The target is a type II toxin-antitoxin system RelE/ParE family toxin from a Chloroflexota bacterium.

Target sequence: MSSQDLTLPLRPFHEGAEFSLSFYERRGGASSIADFLAGLARKDRAVLAAHLERVAEHGPLYNPAKSTPLTSYDFLEFRGSGQQRVFWCYASGRRIVLLHGFTKKSSQTPRRELNRGERLRSELRSEIGE

Starting binder, a nanobody numbered sequentially along its chain: QVQLVESGGGSVQAGGSLRLSCAASGRTSGIYAMAWFRQAPGKERENVAVIDWKVNYTYYAESVKGRFTISRDNAKNTVYLQMNSLKPEDTAVYYCAALVILDESLISGDTELYWGQGTQVTVSS

Folding the sequences together gives this model.
């Protein structure tokens, strides 16, 4: 396991009083959530980043309407401005791992986005044991 | 629809304790979090504590951290608020709230917040 410690799958995003937030990042630097954030309009990114910062400082339940579960999934979603969504999960040690982001174009989350979330969650579980 | 019934309110001297309960009934399968809010006269309703309905993660307002504890009994669809070291500033109507996914067949469906009728807590010096 020591070689895996040299390339942790977590890129630090924000350290807060209650949680540290990280992006899931595959070896080689690929990060679905980082790509999503980079592609957002500046206004939408600023709103989402502000929410994530408050999550780090106070926990995701400070505004429980913006931190909702996904039925039958081992991850949850944050709700940004408009239709932005970020899939995330808890990890031990007061960590929150951001997995995947996308913009909804309808009232239902596309199956493709859920499948990506599941793959990333499963990869994370195998890398860190949870 | 979800119905929420609070109980356990009352009057107590400063430094005392009270335990509030809130039982949810009706269409409770969509509940994903439950919360306590409070409203003092002339003030806006404020979030006091929230508990996730599946995992043991909670939120507390800074003014109550270390003194209040939220807990749940999923089998009874009930949330509790243990309030210790009560201060006159804690005097308010306490409302139970439930956060509900309205259509569970939609994985990321619309949500709604349901409120109880409120229970009075009065802390005298």
């Amino acid at each position: 396991m020591s070689s895996q410690d040299l390339t942790l799958p977590l890129r630090p995003f924000h350290e807060g009083a209650e949680f540290s937030l990280s992006f899931y990042e595959r070896r080689g630097g690929a990060s679905s959530i980082a790509d999503f954030l980079a592609g957002l309009a500046r206004k939408d990114r600023a709103v989402l980043a502000a929410h994530l910062e408050r999550v780090a400082e106070h926990g995701p339940l400070y505004n429980p309407a913006k931190s909702t579960p996904l039925t039958s999934y081992d991850f949850l979603e944050f709700r940004g401005s408009g239709q932005q969504r970020v899939f995330w999960c808890y990890a031990s040690g007061r960590r929150i791992v951001l997995l995947h982001g996308f913009t909804k174009k309808s009232s239902q989350t596309p199956r493709r986005e859920l499948n990506r979330g599941e793959r990333l969650r499963s990869e994370l579980r195998s890398e860190i044991g949870e | 629809q979800v119905q929420l019934v609070e109980s356990g309110g009352g009057s107590v001297q400063a430094g005392g304790s009270l335990r509030l309960s809130c039982a949810a009934s009706g269409r409770t399968s969509g509940i994903y979090a439950m919360a306590w809010f409070r409203q003092a006269p002339g003030k806006e309703r404020e979030n006091v504590a929230v508990i996730d309905w599946k995992v043991n993660y909670t939120y507390y307002a800074e003014s109550v951290k270390g003194r209040f504890t939220i807990s749940r009994d999923n089998a009874k669809n009930t949330v509790y608020l243990q309030m210790n070291s009560l201060k006159p500033e804690d005097t308010a109507v306490y409302y139970c709230a439930a956060l509900v996914i309205l259509d569970e067949s939609l994985i990321s469906g619309d949500t709604e917040l349901y409120w109880g009728q409120g229970t009075q807590v009065t802390v005298s010096s």

All structures here are predicted, and the binding outcomes are computed from their interfaces rather than measured.

## Trial 1: E104L in CDR3

True or false: E104L would boost the binder's predicted affinity for the target.

Result: False; predicted affinity stays about level. Glutamate and leucine both merely graze target T71, so the charge here appears to matter little. A backbone hydrogen bond from binder S108 to target K104 disappears without evident cost. The starting design remains the current lead.

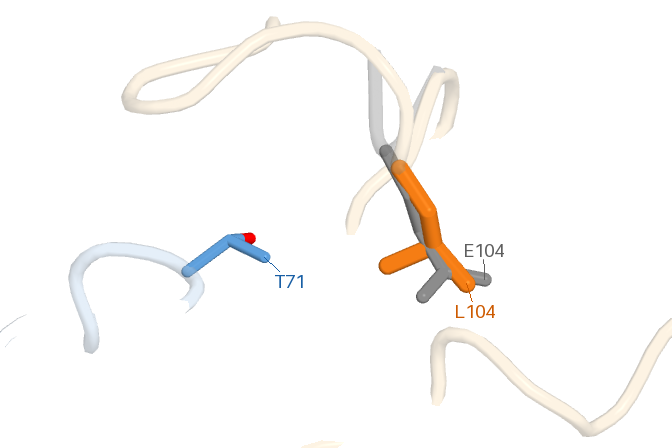
E104L beside target T71, with the old side chain gray, the new one orange and target residues blue. In every panel, a dashed line is a polar contact in that particular model; some don't hold up in repeat predictions, and the text doesn't count them.

## Trial 2: T58W in CDR2

Does the T58W variant gain or lose predicted affinity compared with the current lead?

Result: Neither; predicted affinity is roughly conserved. Binder T58 only brushes target L61, and the much larger tryptophan does no more. The extra bulk finds no new partner and is not kept.

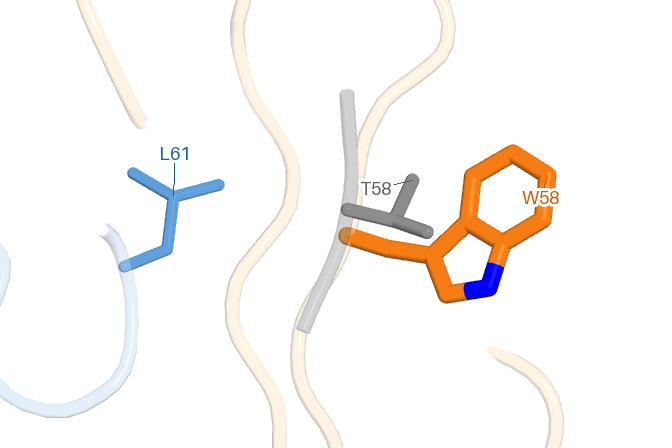
T58W next to target L61.

## Trial 3: Y57K in CDR2

What is the expected binding outcome of Y57K?

Result: Greatly diminished binding is expected. Binder Y57 rests against two aromatic target residues, F19 and Y90. With lysine, the binder cannot be placed reliably, plausibly because a flexible, charged chain is a poor replacement for a flat ring.

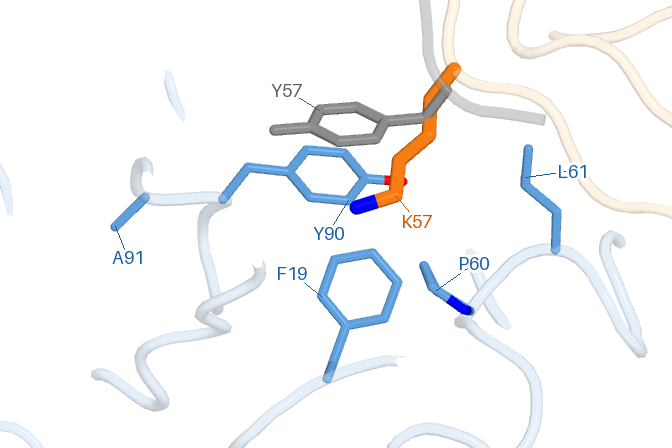
Y57K overlaid on the earlier design's pose, near target F19, L61 and Y90.

## Trial 4: S108Y in CDR3

Would S108Y tighten or loosen the modelled grip on the target?

Result: It is predicted to loosen it severely. Binder S108 hydrogen-bonds to target E77 and, through the backbone, to target K104. The variant has no dependable binding arrangement, which suggests that a rigid, bulky ring does not fit this polar spot.

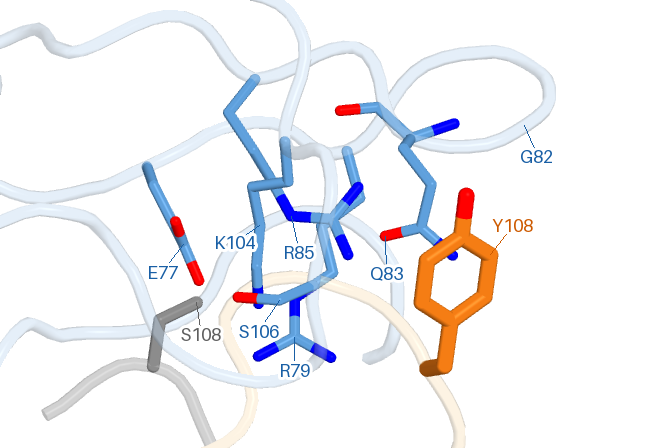
S108Y overlaid on the earlier design's pose, among target E77, R79 and K104.

## Trial 5: Y57W in CDR2

What happens to predicted affinity when Y57W is introduced into the binder?

Result: Predicted affinity falls sharply. Whereas tyrosine nestles against target F19 and Y90, tryptophan leaves the binder's placement uncertain. Being aromatic is apparently not enough, and the double ring may be too large.

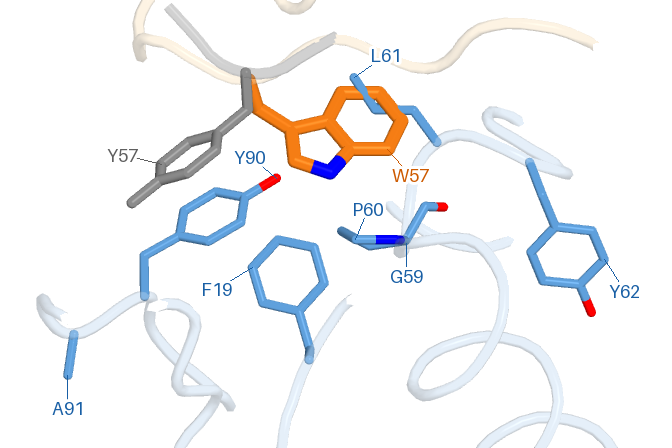
Y57W overlaid on the earlier design's pose, near target F19, L61, Y62 and Y90.

## Trial 6: V55F in CDR2

True or false: V55F would boost the binder's predicted affinity.

Result: True, predicted affinity goes up. Binder V55 scarcely reaches target Y90, while phenylalanine lies against both Y90 and L76 on the target's strands. The longer side chain probably covers a hydrophobic patch that valine leaves open. V55F is carried forward in the current lead.

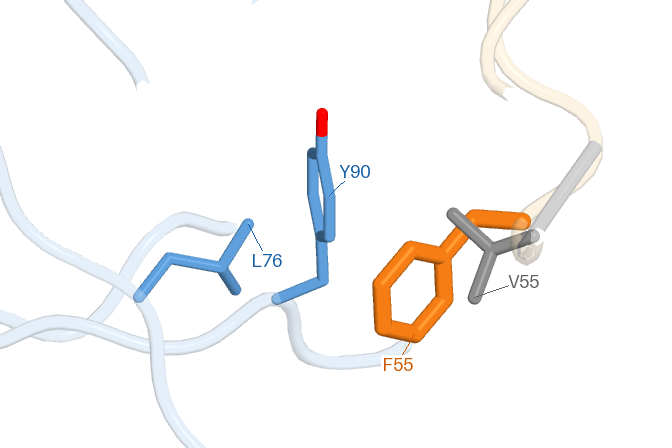
V55F with target L76 and Y90.

## Trial 7: Y32F in CDR1

Does the Y32F variant gain or lose predicted affinity compared with the current lead?

Result: It loses predicted affinity. Binder Y32 hydrogen-bonds to the backbone of target P64 and leans on target P69. Phenylalanine contacts target T68 and P69 but has no hydroxyl to make that bond, which likely explains the decline.

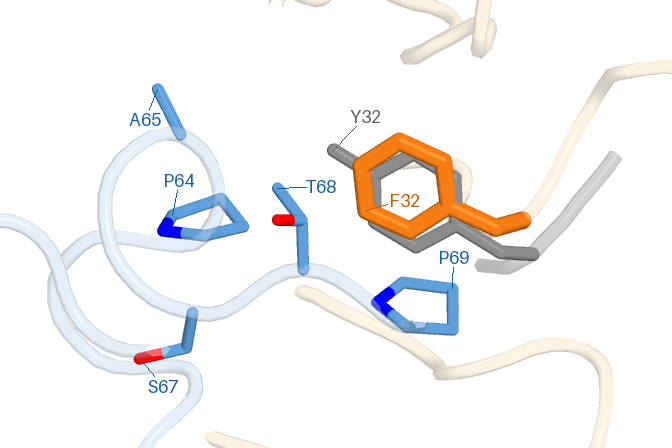
Y32F beside target P64, T68 and P69.

## Trial 8: Y57F in CDR2

What is the expected binding outcome of Y57F?

Result: Diminished binding is expected. The ring stays against target Y90 but no longer engages target F19, and a new contact between binder D52 and target L61 does not compensate. Tyrosine's hydroxyl may provide the reach or orientation needed to meet both target rings.

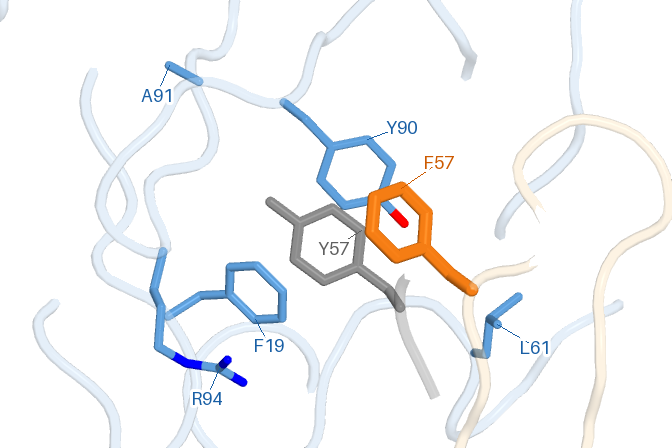
Y57F near target F19, Y90 and R94.

## Trial 9: Y32D in CDR1

Would Y32D tighten or loosen the modelled grip on the target?

Result: It is predicted to loosen it drastically, and no trustworthy complex emerges. Aspartate lacks the ring that covers target P69 and, when charged, cannot donate a hydrogen bond to the backbone of target P64. Giving up both features may be why it fares worse than phenylalanine.

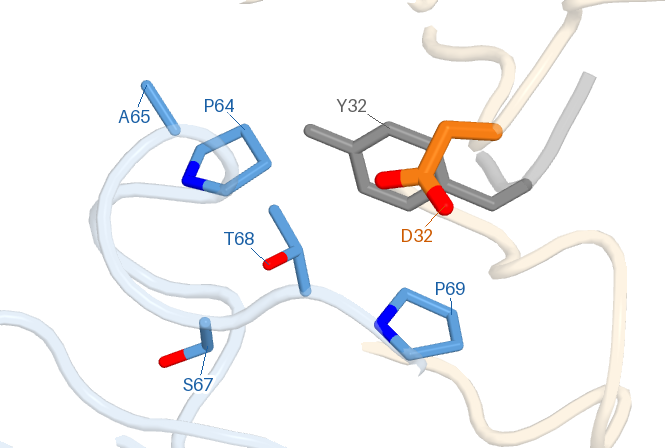
Y32D with target P64, T68 and P69.

## Trial 10: F55L in CDR2

What happens to predicted affinity when F55L is introduced into the binder?

Result: Predicted affinity falls steeply. Leucine retains the contact with target Y90 but loses target L76, and binder I101 also comes away from target P69. Hydrophobicity alone seems insufficient, since neither valine nor leucine spans the patch as phenylalanine does.

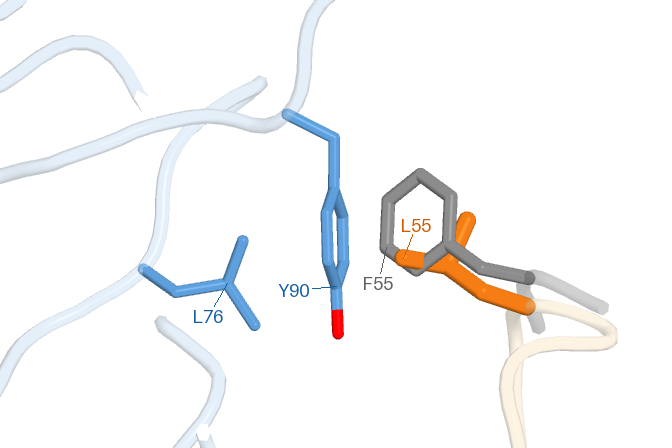
F55L beside target L76 and Y90.

## Trial 11: G109L in CDR3

True or false: G109L would boost the binder's predicted affinity.

Result: False; predicted affinity stays about level. In the current lead, binder G109 only skims target R79. Leucine makes a backbone hydrogen bond to that arginine and presses against target T68, L70 and E77. These added contacts leave the flat outcome unexplained, and glycine stays.

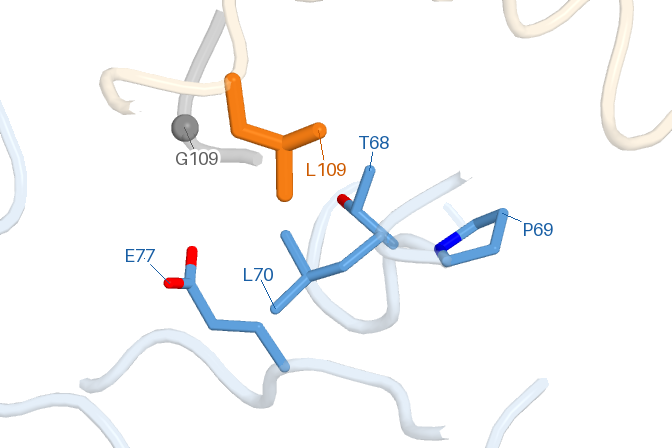
G109L with the old binder overlaid on the new pose, near target T68, P69, L70 and E77.

## Trial 12: Y57L in CDR2

Does the Y57L variant gain or lose predicted affinity compared with the current lead?

Result: It loses a great deal of predicted affinity. Like phenylalanine, leucine holds on to target Y90 and gives up target F19, yet the penalty is larger. This suggests that both the ring and the hydroxyl of binder Y57 contribute.

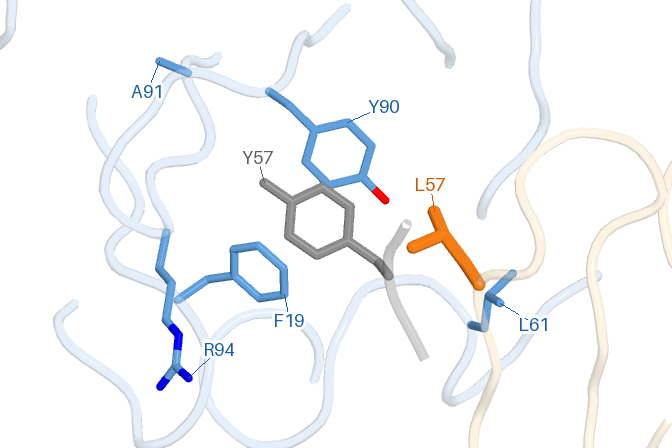
Y57L near target F19, Y90 and R94.

## Trial 13: D52R in CDR2

What is the expected binding outcome of D52R?

Result: Much weaker binding is expected. Binder D52 makes only glancing contact with target L61, but the arginine variant cannot be positioned with confidence. A long side chain may crowd the interface, although the effects of size and charge reversal cannot be separated.

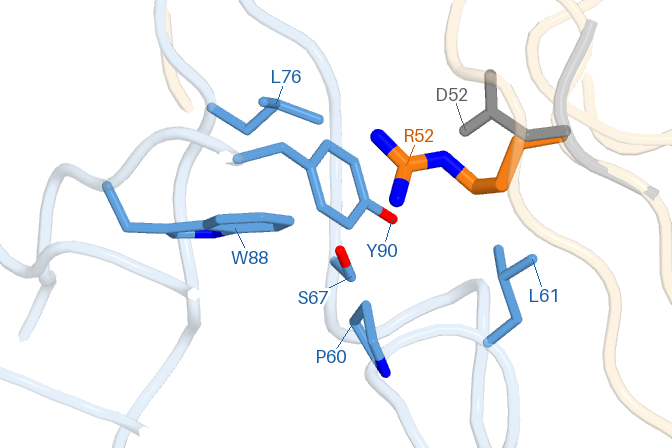
D52R overlaid on the earlier design's pose, among target L61, L76, W88 and Y90.

## Trial 14: L99W in CDR3

Would L99W tighten or loosen the modelled grip on the target?

Result: It is predicted to tighten it greatly. Tryptophan meets the same helical target residues as leucine, P64 and A65, but the surrounding contacts shift. Binder Y32 and A33 now pack against target P64 as binder V50 releases it, and binder D52 settles against target L61. The broad ring probably makes a snugger fit around the proline. L99W joins V55F in the current lead.

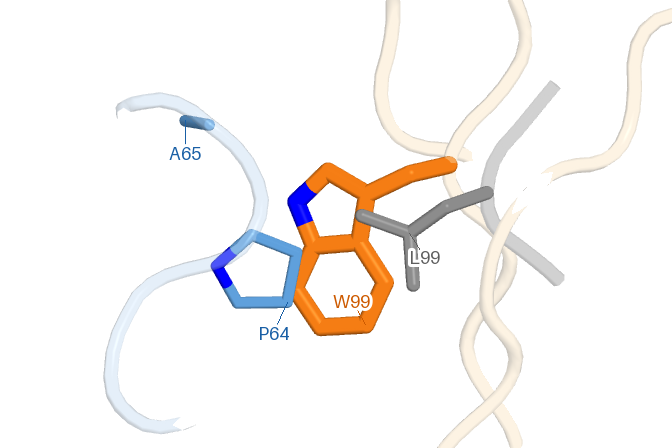
L99W with target P64 and A65.

## Trial 15: Y59G in CDR2

What happens to predicted affinity when Y59G is introduced into the binder?

Result: Predicted affinity falls. Binder Y59 lies across the helical target residues H58, L61 and Y62, whereas glycine makes no lasting contact. Binder W99 also loses target A65, and binder T111 loses target T68. New contacts may soften the loss: binder Y57 reaches target P60 and L61, and binder I107 reaches target L70.

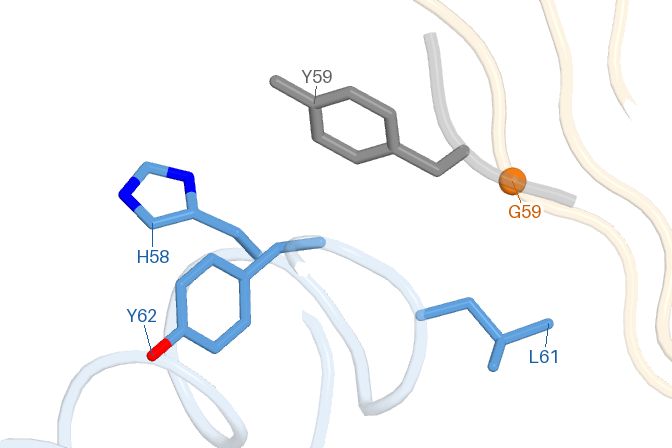
Y59G beside target H58, L61 and Y62.

## Trial 16: Y59R in CDR2

True or false: Y59R would boost the binder's predicted affinity.

Result: False; predicted affinity goes far down. Arginine keeps tyrosine's contacts with target L61 and Y62 and hydrogen-bonds to the backbone of target H58. Further hydrogen bonds link binder K54 to the backbone of target Y73 and binder S108 to target R79, while binder A33 and T111 lose target P64 and T68, respectively. Placing a charge on this largely hydrophobic surface may cost more than leaving it bare, as glycine does.

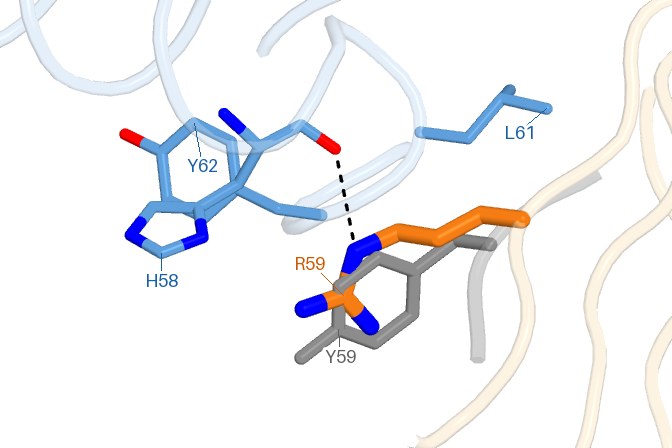
Y59R beside target H58, L61 and Y62.

## Trial 17: V50L in CDR2

Does the V50L variant gain or lose predicted affinity compared with the current lead?

Result: It loses predicted affinity by a wide margin. Leucine adds target P64 to valine's contact with target L61. However, binder Y59 parts from target L61 and Y62, and binder W99 from target A65. One extra carbon seems enough to disturb these aromatic neighbours.

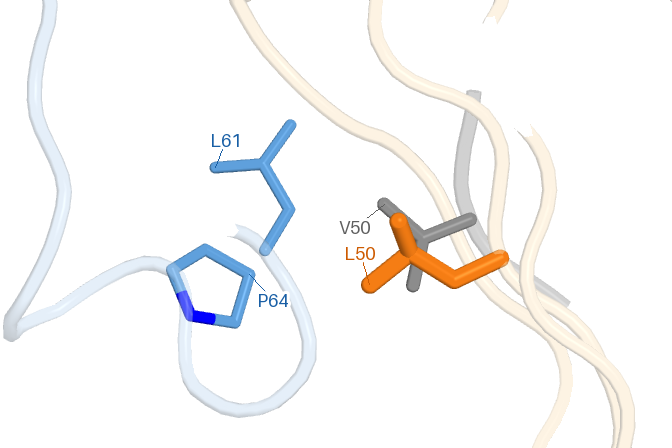
V50L with target L61 and P64.

## Trial 18: S108Q in CDR3

What is the expected binding outcome of S108Q?

Result: Essentially unchanged binding is expected. In the current lead, binder S108 just grazes target S107, while glutamine hydrogen-bonds to target E77 and T109. Those bonds may simply replace bonds to water. This flexible polar side chain is tolerated where tyrosine earlier is not, but the substitution is not kept.

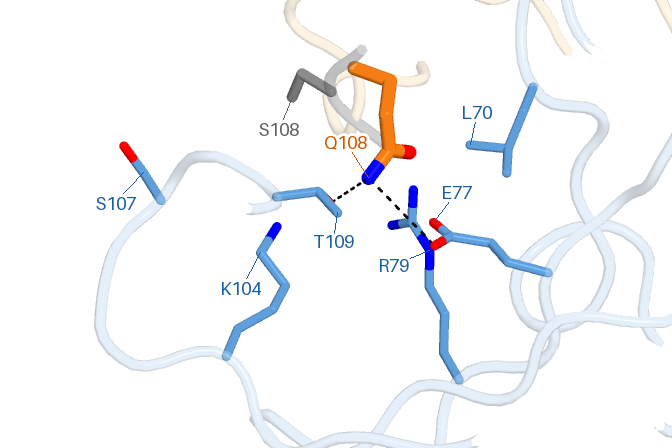
S108Q near target E77, S107 and T109.

## What the predictions favor

The best design overall is V55F/L99W, which is predicted to bind far better than the starting nanobody and has a confidently modelled interface.

Final sequence: QVQLVESGGGSVQAGGSLRLSCAASGRTSGIYAMAWFRQAPGKERENVAVIDWKFNYTYYAESVKGRFTISRDNAKNTVYLQMNSLKPEDTAVYYCAAWVILDESLISGDTELYWGQGTQVTVSS

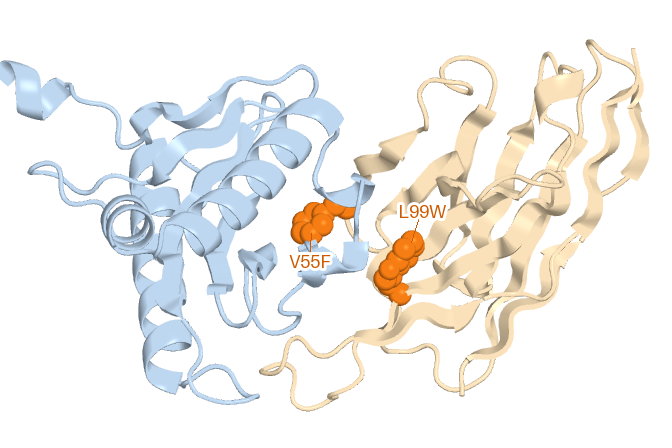
The final complex, with the target pale blue, the binder pale orange and the side chains changed by V55F/L99W as orange spheres.

The predictions favor aromatic side chains matched in shape to the target's hydrophobic patches. On the helical surface, they favor tryptophan at binder position 99 against target P64 and A65, and tyrosine at binder position 59 across target H58, L61 and Y62. On the strands, phenylalanine at binder position 55 spans target L76 and Y90. Two more binder positions prefer tyrosine even to phenylalanine: 57, which bridges target F19 and Y90, and 32, which bonds to the backbone of target P64 while covering target T68 and P69.

The final model also has a salt bridge from binder framework residue K65 to target E18, and binder I101, I107 and T111 contact target P69, L114 and T68, respectively. No substitution tests their importance.

The predictions argue against charge in place of binder Y32, Y57 or Y59, and against leucine at binder positions 50, 55 or 57, arginine at 52, tryptophan at 57 and tyrosine at 108. The binder substitutions T58W, E104L, S108Q and G109L are tolerated without predicted gain, even though the last two add contacts. Extra bulk appears to help where it fills out the packing around target P64 or across target L76 and Y90 without displacing the rings already there.